# An antibody Fv modelled against ThiS

## Target and site

The target was ThiS from Aliidiomarina, a small sulfur-carrier protein of thiamine biosynthesis. The site combined a hydrophobic face, acidic loops and the C-terminal tail. Nothing was measured at the bench: all structures and outcomes came from a structure prediction model.

Target sequence: MFIYINQHAIACGSDDTLAKVIRAYCDDHQLHFDEVAVAHNDSLMPRSQWAHQRVVAEQRFSLFSAVAGG

Starting Fv: VH: QVQLVQSGGGVVQPGRSLKLSCLASGYSISKAIMNWVKQRPGRGLEWIGRILSSDGRTHYNQDFKDRFTISRDKSKNTLYLQMNSLRPEDTAVYYCARLEDLSFEDWGQGTLVTVSS VL: DIQMTQSPSTLSASVGDRVTITCKASENDIFFLSWYQQKPGKAPKLLIYGAKNLQTGVPSRFSGSGSGTDFTLTISSLQPDDFATYYCGQAGIESFTFGQGTKVEVK

A model of the two together, with the target as the first chain:
Amino acid sequence: MFIYINQHAIACGSDDTLAKVIRAYCDDHQLHFDEVAVAHNDSLMPRSQWAHQRVVAEQRFSLFSAVAGG
Amino acid sequence: QVQLVQSGGGVVQPGRSLKLSCLASGYSISKAIMNWVKQRPGRGLEWIGRILSSDGRTHYNQDFKDRFTISRDKSKNTLYLQMNSLRPEDTAVYYCARLEDLSFEDWGQGTLVTVSS
Amino acid sequence: DIQMTQSPSTLSASVGDRVTITCKASENDIFFLSWYQQKPGKAPKLLIYGAKNLQTGVPSRFSGSGSGTDFTLTISSLQPDDFATYYCGQAGIESFTFGQGTKVEVK
């Protein structure tokens, strides 16, 4: 199934957590997992919940970084 | 529960140095973005800088970059602020704080530094 | 650097009043704004994160709104515990900026 982070489609499994998908996205885009924040639609997703929340097909997330690369 | 306990403040003469400590419990600071915030008496909050989790990168407010250094000791789970060449305008309460989800979720109790001749 | 300007600087109000504090950013690049409450001799306390999300343990009379450069903190019915100084704050790229503060005091 697919979910979306900042317009990028991400292939994922039905048992994948939000934390796993965010970590994979960060690795692919040379971002640090510890430095990002994530919103679902207009609602910020608290980091404390990422490991406990499973992704649902077609979900769209916005990912923000407080640190610019380079 | 997450706690930040500060120490190391006091009264010092101009030109001297001081190192503040901020001990974390309930989580590892090595995975956190830790910050220092200054508040002069009767004034607002002023961000000093931050240190990023695993790689130790620091970012500073330009006003503090020359004299202040942020560091951490992972084995002691402690954040530090080294303040050099202290001046009377450095008299303030200094807070440590953890940045999470673009917000300061956790704060230390504050440490008073008084710089007087 | 992003500058945050709060209005008003001081506000006199009575218990039961609706209180509105605004925060304006100098740039249109706005992630999520946070709001903090500070009482004398105490550390700031996070009230609102992500512009509109109430932090755990914060009374529901507090709310946040806004987007872009203009943000608002509202206290729907002021209580005695709400006399304090309020700050907005925003994480920027390699930075963080606070507003100058708004003191809410007894009229």

Heavy-chain and light-chain residues are marked HC and LC and numbered sequentially along each chain, rather than by an antibody scheme; unmarked residues belong to the target. At each step, a script mutated the best design so far, the incumbent.

## The tail and the hydrophobic face

Step 1, LC I93S in CDR-L3, was predicted to bind far better and became the incumbent. Isoleucine had rested against A68, whereas serine formed main-chain hydrogen bonds with A68 and G69, suggesting that a smaller residue let the backbones meet. HC W47 and HC R50 also reached V67, and HC R50 paired with E35. HC D55 no longer lay near the like charge of E35, although LC E94 lost its backbone bond to A66.

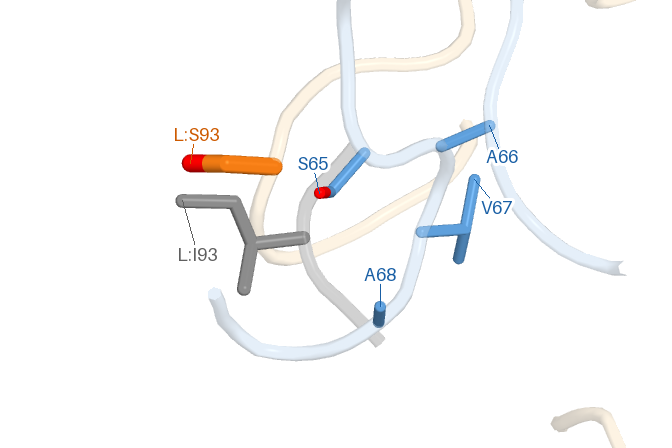
LC I93S beside S65–A68, with the old side chain gray, the new one orange and target residues blue. Throughout, dashed lines are the polar contacts of just the one model drawn; the text goes by what most predictions agree on, which may be fewer bonds.

Step 2, LC F32R in CDR-L1, came out far behind in the prediction and was discarded. The phenylalanine had touched A39, D42, L44 and F64, and without it the model found no reliable placement. In this background, the ring may have been an anchor that arginine could not replace.

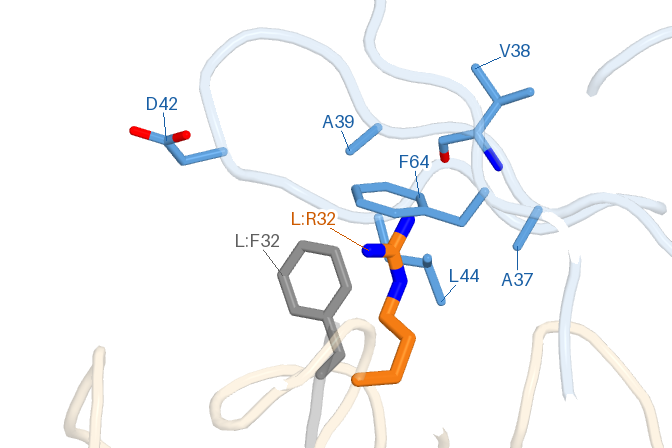
LC F32R laid onto the earlier pose, near A39, D42, L44 and F64.

With HC R50M/S54K in CDR-H2, step 3, the modelled interface deteriorated, and the incumbent stayed. Methionine kept none of the arginine's contacts: the E35 salt bridge, packing against V67, and hydrogen bonds to the V67 and A68 backbone. HC K54 lay against H32, whereas serine had only grazed D34. Losing the arginine's hydrogen-bond donors was a plausible cause, though the mutations were not separated.

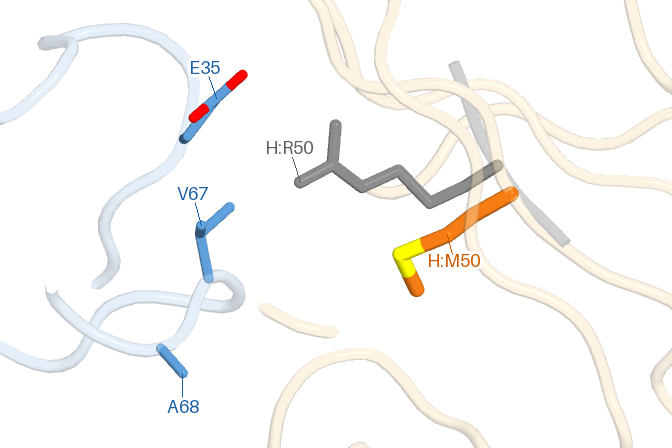
HC R50M beside E35, V67 and A68.

Step 4, HC K31S/LC F32R, was predicted to bind far worse and was dropped. It removed a CDR-H1 lysine lying against D34 along with the LC phenylalanine, and the docking became uncertain. LC F32R alone had done the same, so little could be learned about the serine.

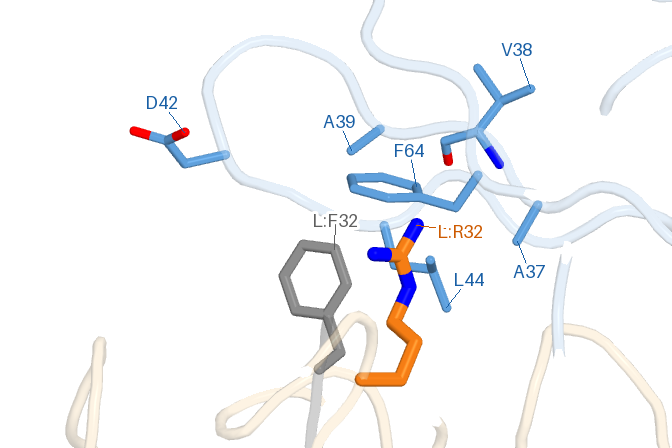
LC F32R from the double mutant, laid onto the earlier pose near A39, D42, L44 and F64.

## The acidic loops and the surface around L44

HC K31T, step 5, left the prediction essentially unchanged and was not adopted. Threonine touched D34 as lysine had, implying that a positive charge added little here.

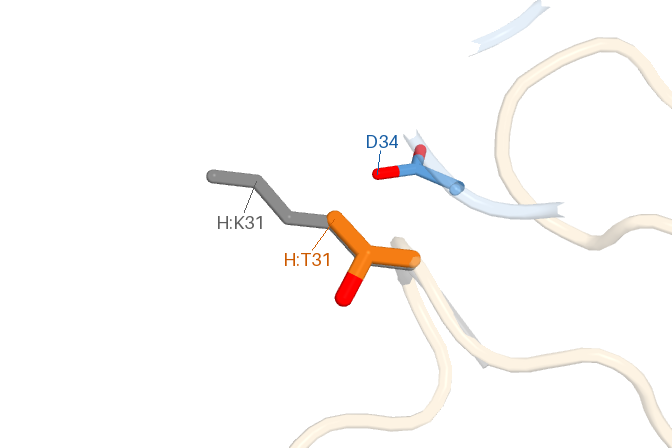
HC K31T beside D34.

Step 6, HC L102R/LC F96Y, fell far behind in the prediction and was rejected. The CDR-H3 leucine had sat against A37, L44 and A66, while the CDR-L3 phenylalanine had only brushed V67. No dependable pose remained. Forcing a charge onto that nonpolar patch was the likelier problem, but the tyrosine could have contributed.

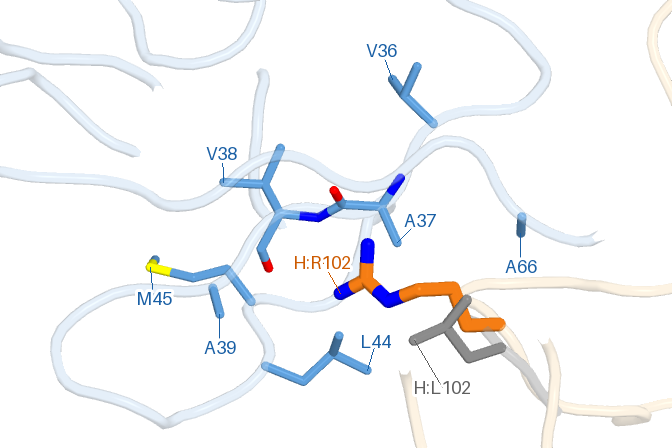
HC L102R laid onto the earlier pose, near A37, A39, L44 and A66.

In step 7, HC K31T/LC I30K improved the modelled interface, and both mutations were carried forward. The CDR-L1 isoleucine had made no consistent contact, but lysine formed a salt bridge with D42. The threonine only skimmed D34, and HC D101 left L44. Because HC K31T alone had been neutral, the gain probably came from LC position 30, where a polar residue may suit the surroundings better than isoleucine.

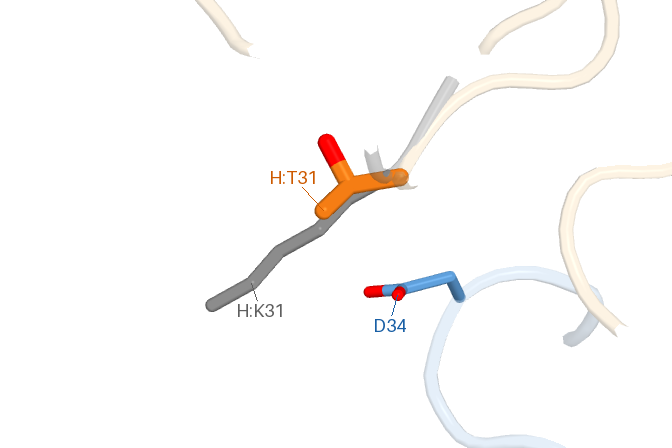
HC K31T, from the double mutant, beside D34.

Step 8, LC Y49V/S93Y, was predicted to bind far worse and was set aside. The framework tyrosine had covered L44 and P46, whereas valine scarcely reached L44. LC Y93 pressed against A68, LC F31 lost F64, and HC T31 gained a hydrogen bond to D34. Either the missing ring or the renewed bulk beside the tail could have been responsible.

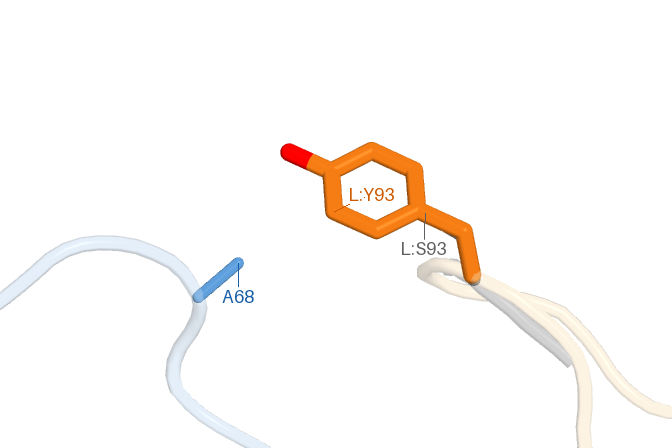
LC S93Y beside A68, with the old binder laid onto the new pose.

HC E100Y/LC Y49I, step 9, came out far behind in the prediction, leaving the incumbent in place. In CDR-H3, tyrosine lay against R47 as glutamate had, and the LC isoleucine still met L44 and P46. The contacts therefore did not explain the drop; losing an acid near R47 or the flat ring over P46 were both possibilities.

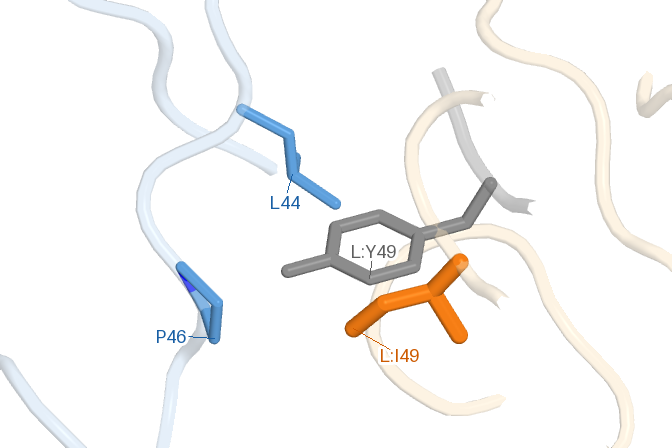
LC Y49I beside L44 and P46.

Step 10, HC I33V in CDR-H1, was predicted to bind worse and was not kept. Valine still touched E35, and HC L99 newly reached A66. The missing methyl group may have loosened the fit, although no lost contact showed this.

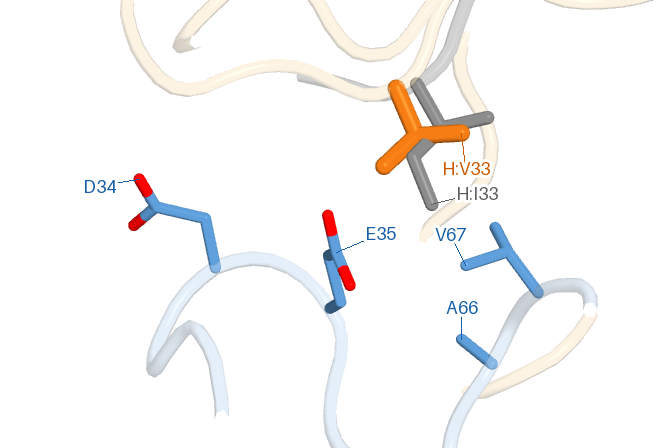
HC I33V near D34, E35, A66 and V67.

## The backbone beside F64

For step 11, LC F32Y, the prediction stayed about level, and the incumbent was retained. By now the phenylalanine touched only F64. Tyrosine preserved that contact and added a hydrogen bond to the S65 backbone, but HC R50 lost its packing against V67, perhaps offsetting the gain.

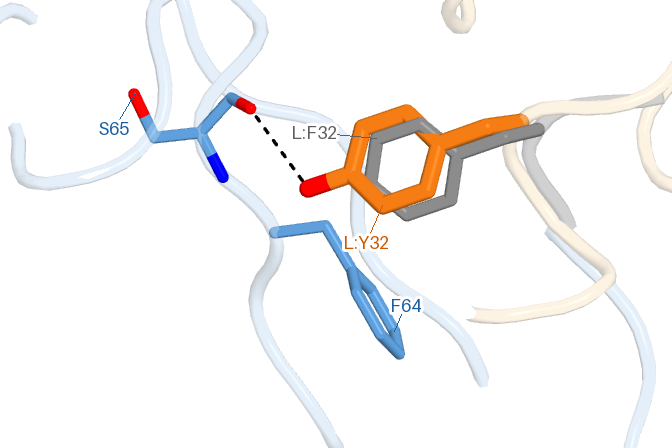
LC F32Y beside F64 and S65.

Step 12, LC F32R, came out ahead in the prediction and became the incumbent. Arginine exchanged the F64 contact for hydrogen bonds to the backbone of S65 and A66, while HC L102 took up F64 and LC E94 reached A68. This mutation had been heavily penalized before HC K31T/LC I30K were adopted. With the ring now covering less of the target, there was presumably less to lose, and arginine could serve as a donor to backbone carbonyls.

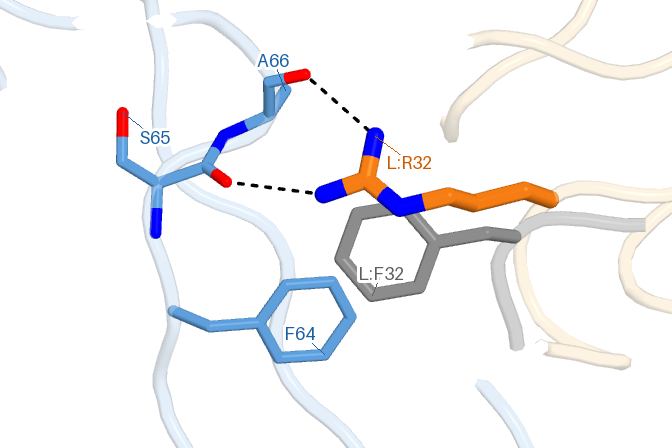
LC F32R beside F64, S65 and A66.

## The flanking loops and V67

Step 13, HC S54K/LC A91L, was predicted to bind better, and both mutations were kept. Lysine retained the serine's H32 contact and main-chain bond to E35, but lost its other hydrogen bond to E35. In CDR-L3, leucine reached V67 where alanine had made no lasting contact. HC L52 gained E35 and G69, and HC S53 settled against E35, while HC D101 and LC S93 lost packing against R47 and A68, respectively. Extra nonpolar cover for V67 may have helped, but neither mutation was tested alone.

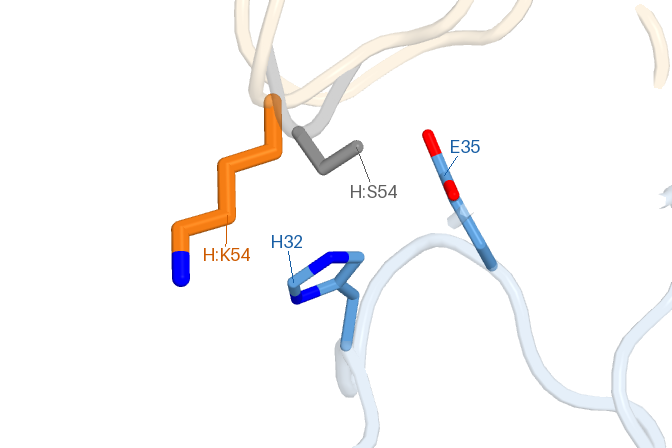
HC S54K beside H32 and E35.

LC K52S/G92D, step 14, made no appreciable difference to the prediction and was not retained. The CDR-L2 lysine had touched S43 and bonded to the D42 backbone. Serine did neither, but LC K30 picked up a bond to that backbone, possibly compensating. The CDR-L3 aspartate, like glycine, only brushed the tail.

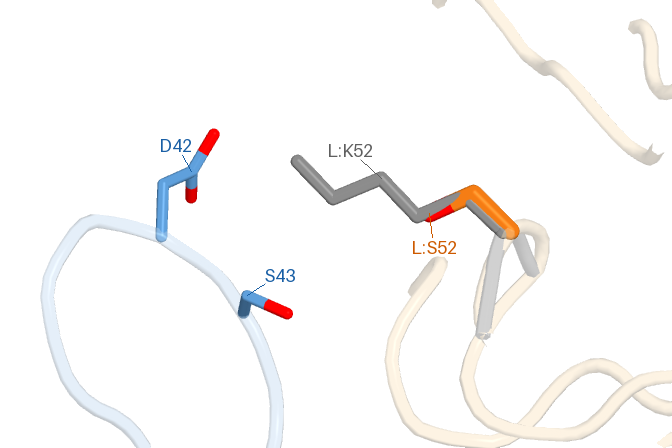
LC K52S beside D42 and S43.

With HC S53D in CDR-H2, step 15, the modelled interface deteriorated, and serine was kept. Aspartate preserved the main-chain bond to E35 and gained a hydrogen bond to H32, but lost the serine's second bond to E35. It also put a negative charge near both D34 and E35, a repulsion that probably outweighed the new bond.

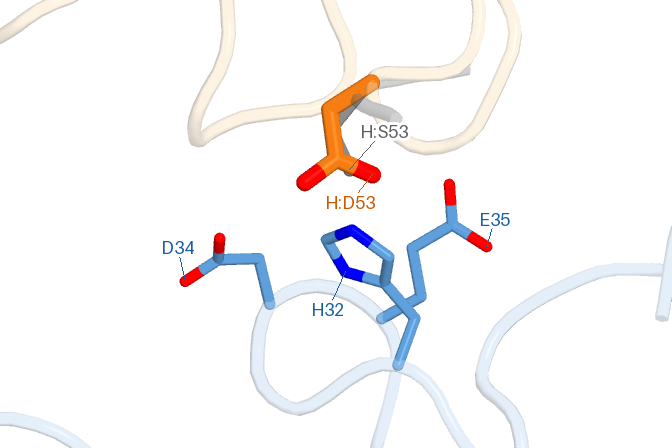
HC S53D beside H32, D34 and E35.

Step 16, LC K30E, was predicted to bind about equally well, so the incumbent stood. The salt bridge disappeared and glutamate hardly touched D42. This tolerance of charge reversal suggested that the earlier gain at this position owed more to replacing isoleucine than to the ion pair.

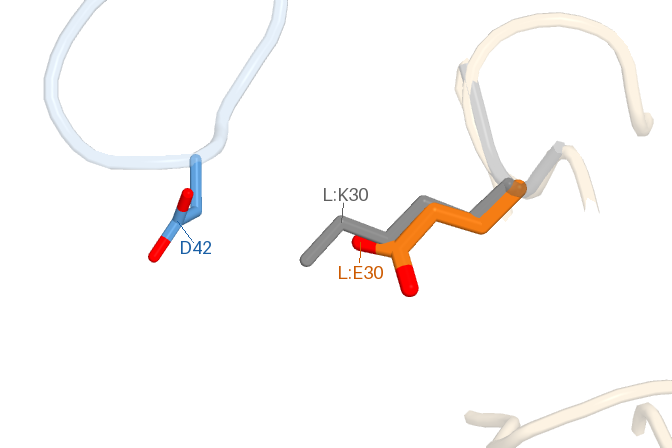
LC K30E beside D42.

HC R50K, step 17, came out behind in the prediction and was discarded. Arginine had lain against V67, whereas lysine only grazed A66 and V67. HC L52 also lost E35 and G69, and HC T31 lost D34, although LC S93 regained A68. Since lysine preserved the charge, arginine's reach and flat guanidinium group seemed to matter.

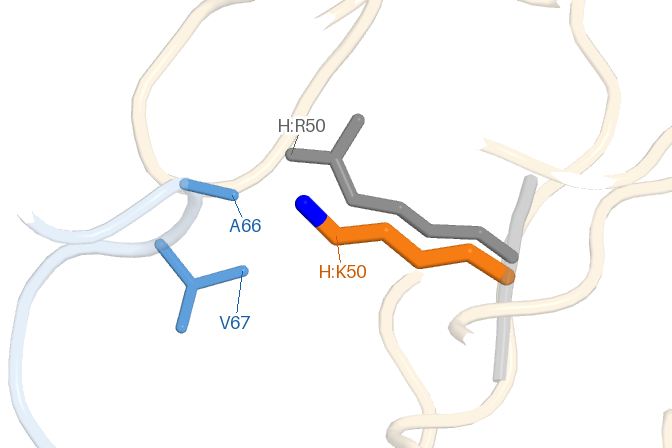
HC R50K beside A66 and V67.

## The assembled interface

The best design was that of step 13, carrying HC K31T/S54K and LC I30K/F32R/A91L/I93S. It was predicted to bind far better than the starting Fv, with a confidently modelled interface.

Final Fv: VH: QVQLVQSGGGVVQPGRSLKLSCLASGYSISTAIMNWVKQRPGRGLEWIGRILSKDGRTHYNQDFKDRFTISRDKSKNTLYLQMNSLRPEDTAVYYCARLEDLSFEDWGQGTLVTVSS VL: DIQMTQSPSTLSASVGDRVTITCKASENDKFRLSWYQQKPGKAPKLLIYGAKNLQTGVPSRFSGSGSGTDFTLTISSLQPDDFATYYCGQLGSESFTFGQGTKVEVK

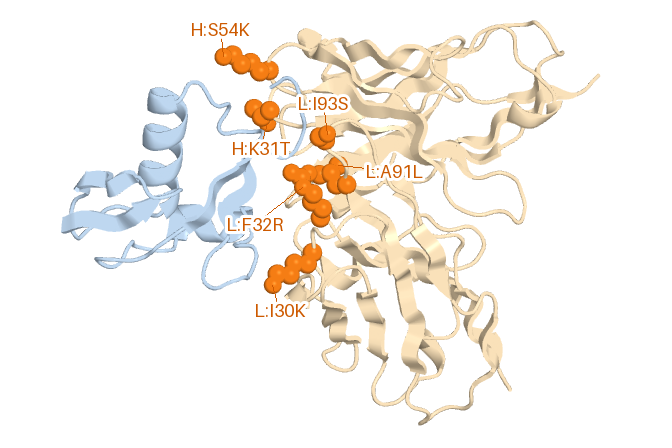
The final complex, with the target pale blue, the binder pale orange and side chains differing from the start as orange spheres.

The predictions favored nonpolar and aromatic cover for the hydrophobic face: HC L102 over A37, L44, F64 and A66, LC F31 over A39, L44 and F64, and LC Y49 over L44 and P46. Variants that charged HC position 102 or removed the LC Y49 ring fared much worse, though always alongside another mutation.

Along the tail, they favored backbone hydrogen bonds, with a small residue at LC 93 and arginine at LC 32, the latter only once the ring there had few contacts. V67 was flanked by HC R50, HC L52, HC H59 and LC L91, and neither replacement of HC R50 was favored.

Beside E35, the model preferred isoleucine to valine at HC 33 and neutral serine to an acid at HC 53. HC E100 and HC D101 met R47 and its backbone, while LC 30 near D42 accepted either charge. Overall, the predictions favored close packing and backbone pairing over added salt bridges, and argued against bulk beside A68 or negative charge next to D34 and E35.